# Substitutions in a minibinder against a Nesterenkonia DUF6457 protein

The target is a DUF6457 domain-containing protein from Nesterenkonia. Its site is a mostly helical surface, where alanines and other nonpolar residues lie between a loop glutamine and a row of arginines.

Target sequence: MAERSEQEITRESIDQWVQELSRELEIEGVPIDVDAVLRLAGVAAHTVVRPAAPVTTFLIGYVTGLAEASGQADFERASRAATRVAERLLEGRGGAGD

Starting binder, 91 residues: MSEEERQLKEAVEEAFEAVKKGEFDSEETKDKIVKIFIEMGEEDYATEVRVIISAGEYQLSLHGPSKEIMRSMVEAWKRIVDSYIKLKLAQ

Folding the sequences together gives this model.
């Protein structure tokens, strides 16, 4: 059998965890873009400081939920938009930090 | 600068003045900026504007009318508008 990479095993573990947690939280079916979340976390960690990664993604989730609950956007659009706001701020910090 | 880009900047400037005067209407301001972005086909920017109003209005409901929160909302919208205009100038 072909040996799977560490990244493939790690990603499968994340997907399984997300599925399990979403089920317990009664949000199974929410179209969470795990890749976008991980990408934003990485940018925040390297631009600000490593602990900023979980804090940033938590804030994005919070704002996304508020936007969806208020009817301003569906989950996917709200999540993408909030992420774009964060990325813009992170981009500005990286450029200005030089 | 296009007419729509000018309208976006004017909307943000008017919103700042409205906050200073105690005349700020967040829903009206959001609708104006969103409409301009939609007319330009920039639905992603319009959605960013809507995300800000949802968060800002929630904060106002928790803390009551606050010029600081209202100004923060307009500052966030200004950053969205400025980013769009900067992108267009780079093209």
């Amino acid at each position: 059998m072909a040996e799977r990479s560490e990244q493939e095993i790690t990603r499968e573990s994340i997907d399984q965890w997300v599925q399990e947690l979403s089920r317990e939280l009664e949000i199974e079916g929410v179209p969470i873009d795990v890749d976008a979340v991980l990408r934003l976390a990485g940018v925040a960690a390297h631009t600000v400081v490593r602990p900023a990664a979980p804090v940033t993604t938590f804030l994005i989730g919070y704002v996304t939920g508020l936007a969806e609950a208020s009817g301003q956007a569906d989950f996917e659009r709200a999540s993408r938009a909030a992420t774009r706001v964060a990325e813009r701020l992170l981009e500005g910090r990286g450029g200005a930090g030089d | 600068m296009s007419e729509e880009e000018r309208q976006l900047k004017e909307a943000v400037e008017e919103a700042f003045e409205a906050v200073k005067k105690g005349e700020f209407d967040s829903e009206e301001t959001k609708d104006k900026i969103v409409k301009i972005f939609i007319e330009m086909g920039e639905e992603d920017y319009a959605t960013e504007v809507r995300v800000i109003i949802s968060a800002g209005e929630y904060q106002l409901s928790l803390h009551g009318p606050s010029k600081e929160i209202m100004r923060s909302m307009v500052e966030a919208w200004k950053r969205i508008v400025d980013s769009y205009i900067k992108l267009k100038l780079a093209q």

All structures and outcomes here come from comparing computed predictions, and none is measured. Each mutant is made from the baseline, the best design so far, and judged against it.

## The arginine-rich helix and its surroundings

Binder E48, on helix 3, rests against target A81, R84 and V85 and forms salt bridges with R84 and R88. Is E48D predicted to be a gain-of-affinity substitution?

Result: No, predicted affinity falls sharply. The mutant cannot be placed reliably on the target. Aspartate keeps the charge but is one methylene shorter, so reach probably matters.

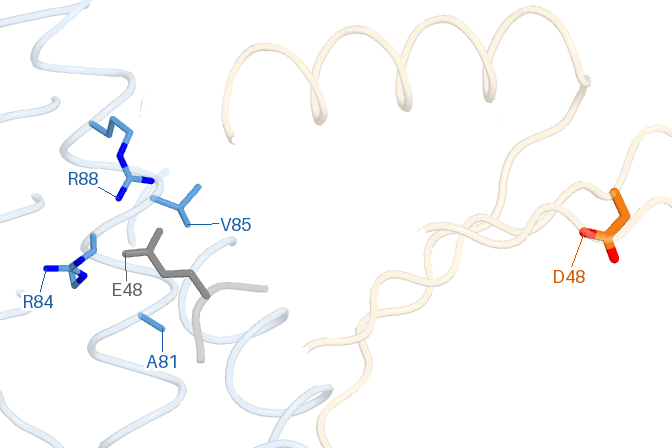
E48D overlaid on the baseline pose, with the old side chain in gray, the new one in orange and target A81, R84, V85 and R88 in blue. Only one of the repeated predictions is pictured each time, with dashes for its possible hydrogen bonds; some don't hold up in repeat predictions, and the text doesn't count them.

Binder R79, on helix 4, only grazes target R88 and L89. What does R79I do to predicted affinity?

Result: It lowers it greatly, and no dependable binding arrangement emerges. Such faint contacts do not explain the loss.

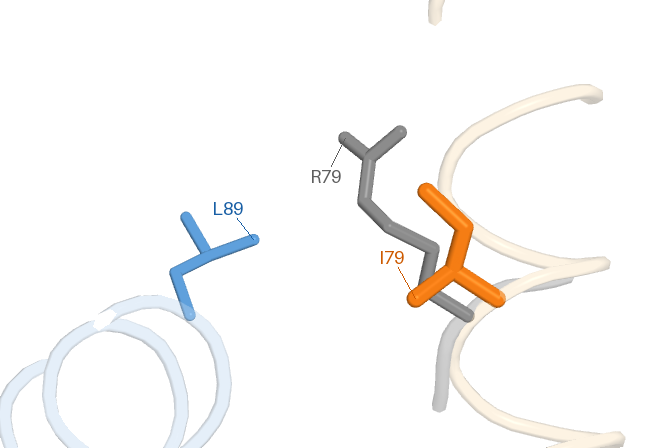
R79I overlaid on the baseline pose, near target L89.

Binder Y84, also on helix 4, makes no consistent contact with the target. Is Y84F expected to make this a better binder?

Result: No, a far worse one is predicted, with an uncertain position on the target. Only a hydroxyl is removed. It may support the binder's own fold, but the interface offers no explanation.

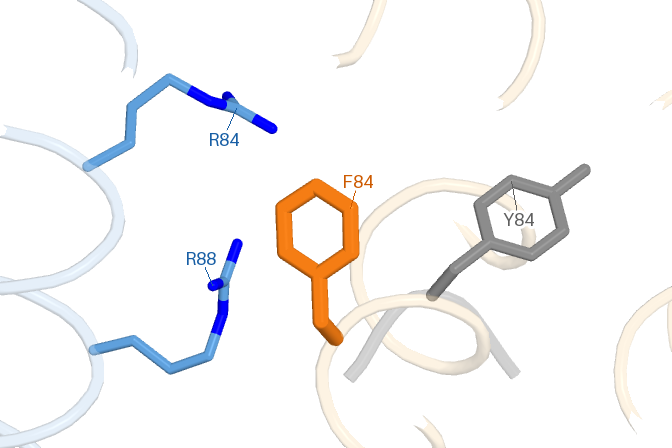
Binder Y84F overlaid on the baseline pose, with target R84 and R88.

Binder T47, on helix 3, lies against target R77 and A81. Is T47D favourable or unfavourable for predicted binding?

Result: Strongly favourable, and this mutant becomes the baseline. D47 gives up A81 but stays against R77 and forms a salt bridge with it. Binder K30 gains a hydrogen bond to target Q72, and binder D44 a salt bridge to target R84. The added pairings probably outweigh a new close approach between two positive charges, binder R50 and target R77.

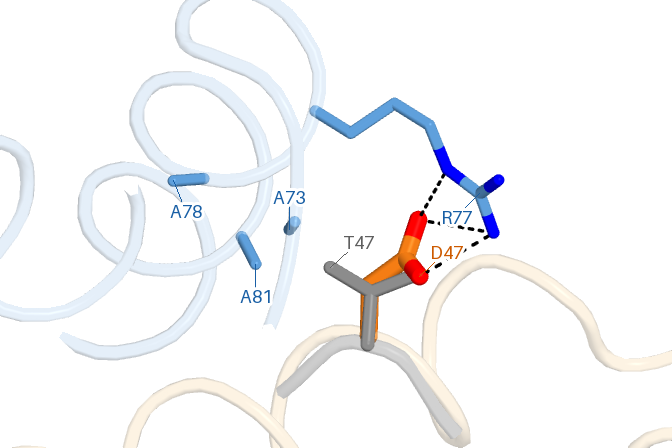
T47D among target A73, R77, A78 and A81.

## The loop and its flanking helices

Binder E27, on helix 2, makes only glancing contact with Q72 in the target's loop. Is E27F a gain-of-affinity substitution in the prediction?

Result: No, computed affinity drops steeply, and the complex has no reliable geometry. A bulky ring without hydrogen-bonding groups may suit this position beside a glutamine poorly.

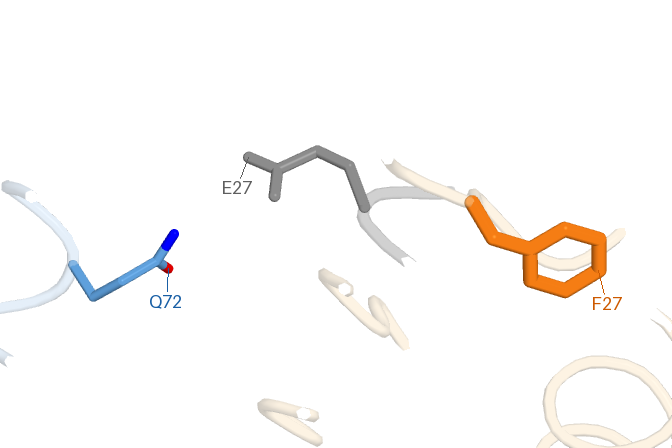
E27F overlaid on the baseline pose, beside target Q72.

With D47 in place, binder E48 touches target A81 and V85 and still pairs with R84 and R88. What does E48D do to predicted affinity in this setting?

Result: It lowers it greatly, again leaving the binder's placement uncertain. The neighbouring acid apparently cannot make up for the shorter side chain.

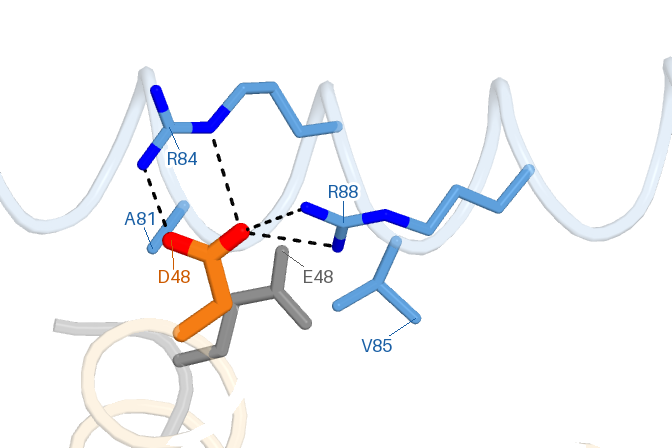
E48D with target A81, R84, V85 and R88.

Binder R50, on helix 3, leans on target Q72 and sits near the like charge of target R77. Is R50W predicted to make a better binder?

Result: No, a worse one. W50 still touches Q72, and binder E48 gains packing against target R84. However, the hydrogen bond from binder K30 to Q72 disappears, as does the packing of binder D47 and V51 against target R77 and A78, respectively. The broad ring seems to disturb its neighbours enough to outweigh any relief from repulsion.

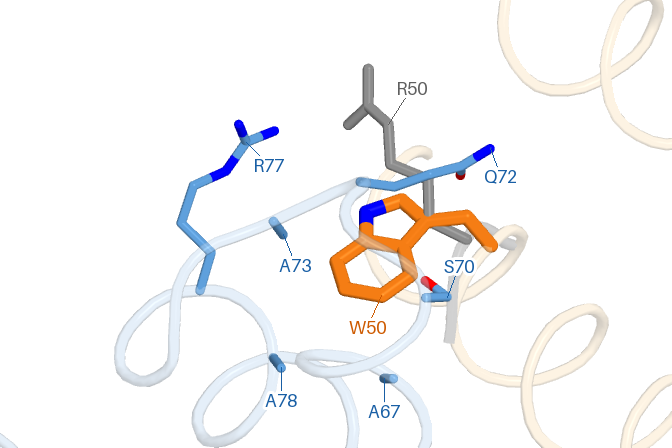
R50W among target A67, S70, Q72, A73, R77 and A78.

Binder S54, one turn further along helix 3, contacts target A67. Is S54A favourable or unfavourable for modelled binding?

Result: Favourable, and A54 joins D47 in the baseline. It touches both A67 and Q72 of the target. Alanine probably fits this small nonpolar spot better than serine does, and it also tends to stabilise helices.

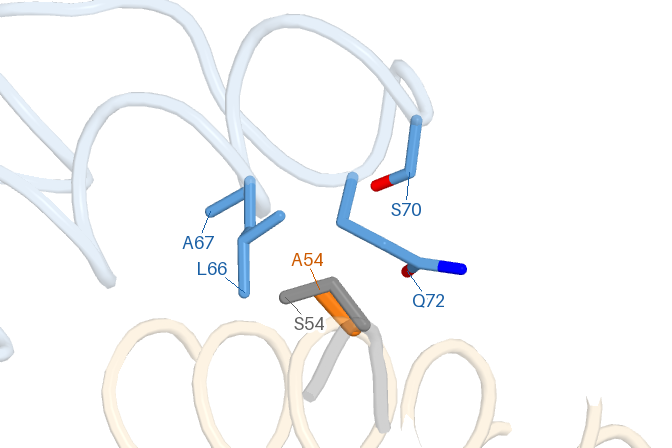
S54A with target L66, A67, S70 and Q72.

## Along binder helix 3

Binder Y58 lies against target L66. Is Y58D predicted to be a gain-of-affinity substitution?

Result: No, it greatly reduces predicted affinity. D58 keeps the L66 contact and adds a hydrogen bond to target Y62, but target Q72 loses its hydrogen bond with binder E27 and its packing with binder I53. A small charged group is probably a poor replacement for a ring beside leucine.

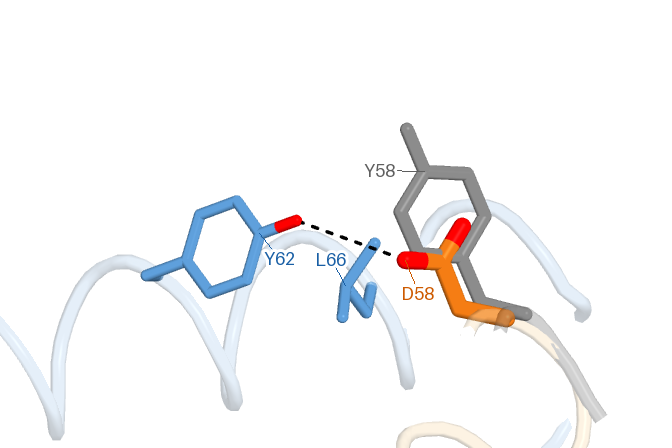
Y58D beside target Y62 and L66.

Binder Y45 only brushes target R84 and R88. What does Y45D do to computed affinity?

Result: It lowers it substantially, and no trustworthy pose is found. Nearby arginines therefore do not guarantee that an acid helps. The tyrosine may support the binder's structure, though its sparse target contacts leave the cause open.

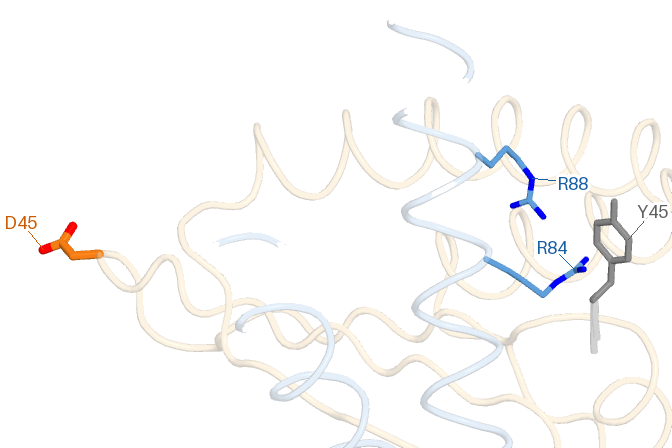
Y45D overlaid on the baseline pose, near target R84 and R88.

Binder D47 lies against target R77 and forms a salt bridge with it. Is D47M expected to make a better binder?

Result: No, the prediction is a worse one. M47 touches target A73, R77 and A81, while binder R50 loses its close approach to R77 and gains hydrogen bonds to target Q72, including its backbone. The salt bridge to R77 is gone, along with binder K30's hydrogen bond to Q72. Charge pairing appears to be worth more here than broader packing.

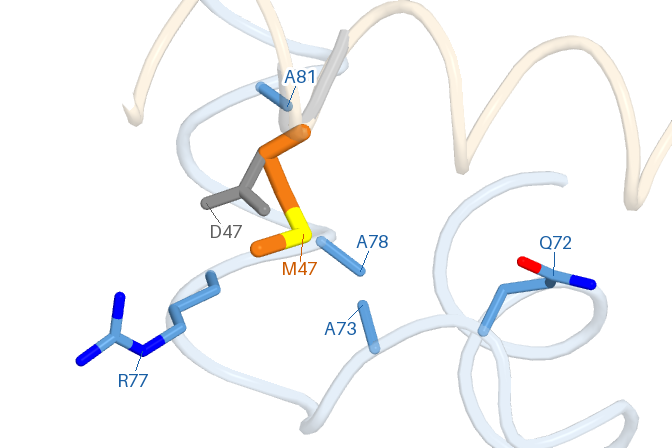
D47M among target Q72, A73, R77, A78 and A81.

In the baseline carrying D47 and A54, binder E48 contacts target A81 and V85 and bridges R84 and R88. Is E48D favourable or unfavourable for predicted binding here?

Result: Strongly unfavourable. D48 touches A81 and R84 and keeps the R84 salt bridge, but loses V85 and R88. The binder shifts, bringing its Y45 against target R88 and its V51 against target A73 and A81. Binder E27 and K30 lose their hydrogen bonds to target Q72, and binder D44 its salt bridge to target R80. Glutamate's length seems necessary to hold both arginines without displacing the binder.

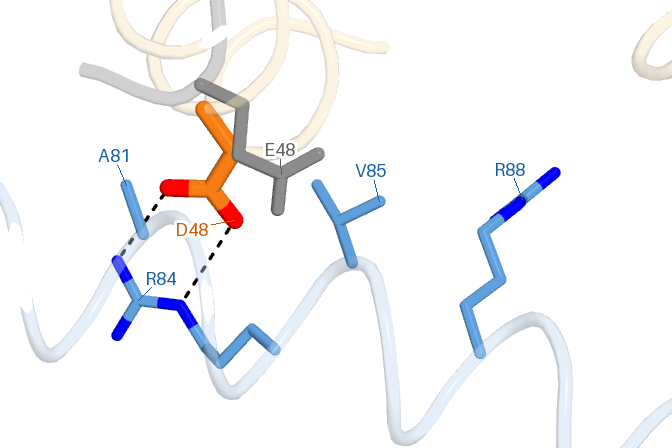
E48D beside target A81, R84, V85 and R88.

## Around target Q72 and L66

With A54 now one turn away, binder R50 still rests on target Q72, close to target R77. Is R50W a predicted gain-of-affinity substitution in this baseline?

Result: No, modelled affinity falls sharply. W50 touches target A67, Q72 and A73 and hydrogen-bonds to Q72, and binder E48 adds packing against target R84. Yet binder E27 loses its hydrogen bond to Q72, and binder D47 and V51 lose their packing against target R77 and V63, respectively. The ring's own contacts apparently come at the expense of more useful ones.

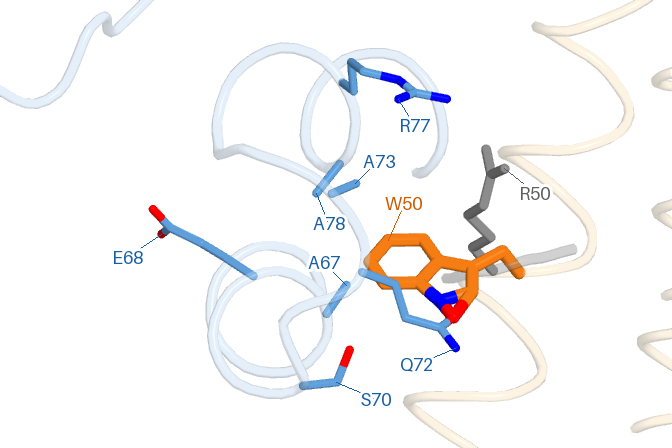
R50W among target A67, E68, S70, Q72, A73, R77 and A78.

Binder I53, on helix 3, sits against target Q72. What does I53H do to predicted affinity?

Result: It lowers it. H53 keeps the contact and adds a hydrogen bond to Q72, but binder E27 and K30 both lose theirs, and binder V51 parts from target V63. Histidine may compete for a glutamine that already has good partners.

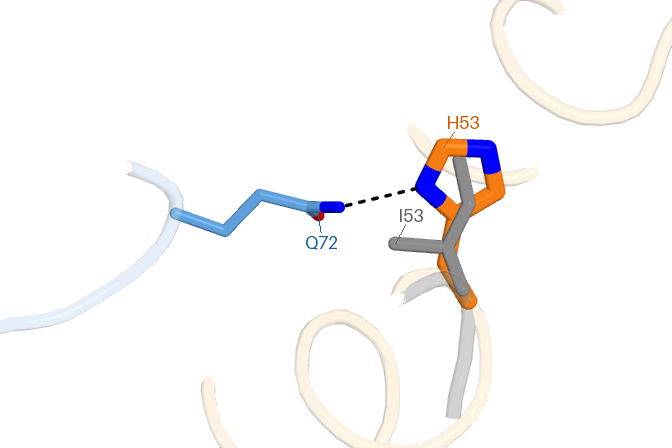
I53H beside target Q72.

Binder Y58, on helix 3, has target L66 as its packing partner. Is Y58H predicted to make a better binder?

Result: Yes, it is, and H58 is carried into the baseline. It stays against L66 and hydrogen-bonds to target Y62. Aspartate makes both contacts too, so the bond alone cannot explain the gain. Histidine probably benefits from supplying it with a largely uncharged ring.

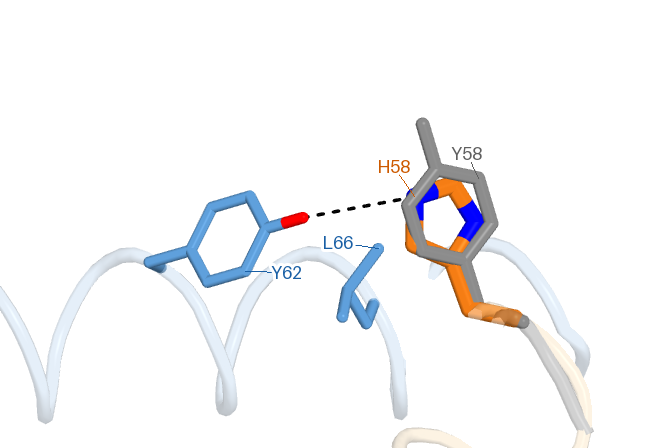
Y58H beside target Y62 and L66.

In the baseline that includes H58, binder R50 remains against target Q72 and near target R77. Is R50Y favourable or unfavourable for computed binding?

Result: Strongly unfavourable. Y50 touches Q72, binder E48 gains packing against target R84, and binder V51 exchanges target V63 for A82. Binder E27 and K30 both lose their hydrogen bonds to Q72. Like tryptophan, tyrosine seems to unsettle the contacts around the loop.

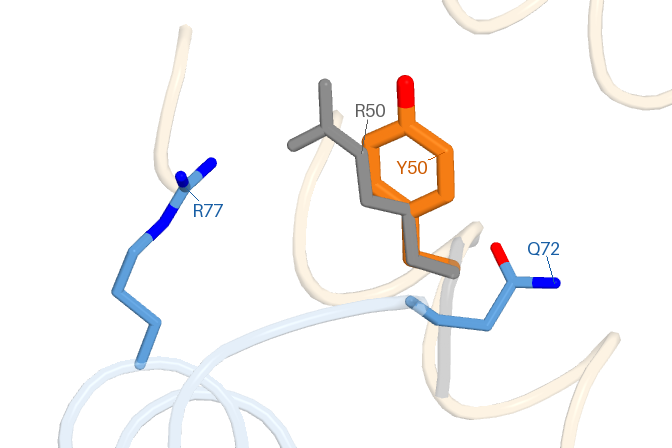
R50Y with target Q72 and R77.

## The whole interface

The best design carries T47D, S54A and Y58H. Its predicted binding is far better than that of the starting binder, and its interface is modelled with confidence.

Final sequence: MSEEERQLKEAVEEAFEAVKKGEFDSEETKDKIVKIFIEMGEEDYADEVRVIIAAGEHQLSLHGPSKEIMRSMVEAWKRIVDSYIKLKLAQ

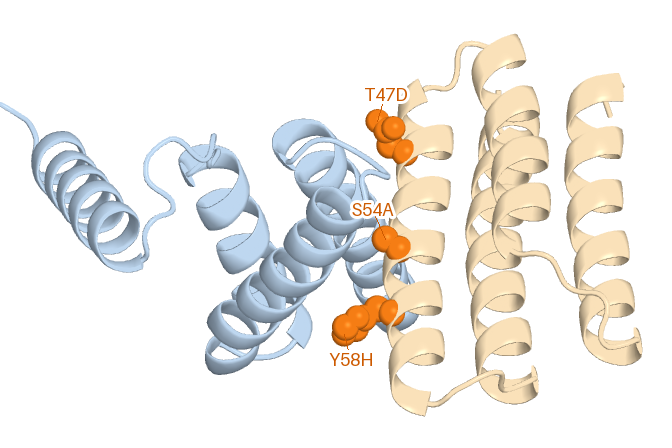
The final complex, with the target in pale blue, the binder in pale orange and the side chains that differ from the start as orange spheres.

The predictions favour a binder whose helix 3 presents well-placed acids to the target's arginines. Binder D44 pairs with target R80 and R84, binder D47 with target R77, and the longer glutamate at binder position 48 with target R84 and R88. From helix 4, binder S83 adds a hydrogen bond to R88.

Around target Q72, the favoured arrangement combines hydrogen bonds from binder E27 and K30 with packing from binder R50, I53 and a small alanine at 54. Binder V51 covers target V63 and A78. At binder position 58, a histidine ring that touches target L66 and hydrogen-bonds to target Y62 fares best among the residues tried.

In the binder, the predictions argue against shortening E48, removing the charge of D47, placing aromatic rings at 27, 50 or 53, or putting aspartate at 45 or 58. They also favour keeping binder R79 and Y84, despite their scant contact with the target. A new contact seems to help most when the surrounding salt bridges and hydrogen bonds survive.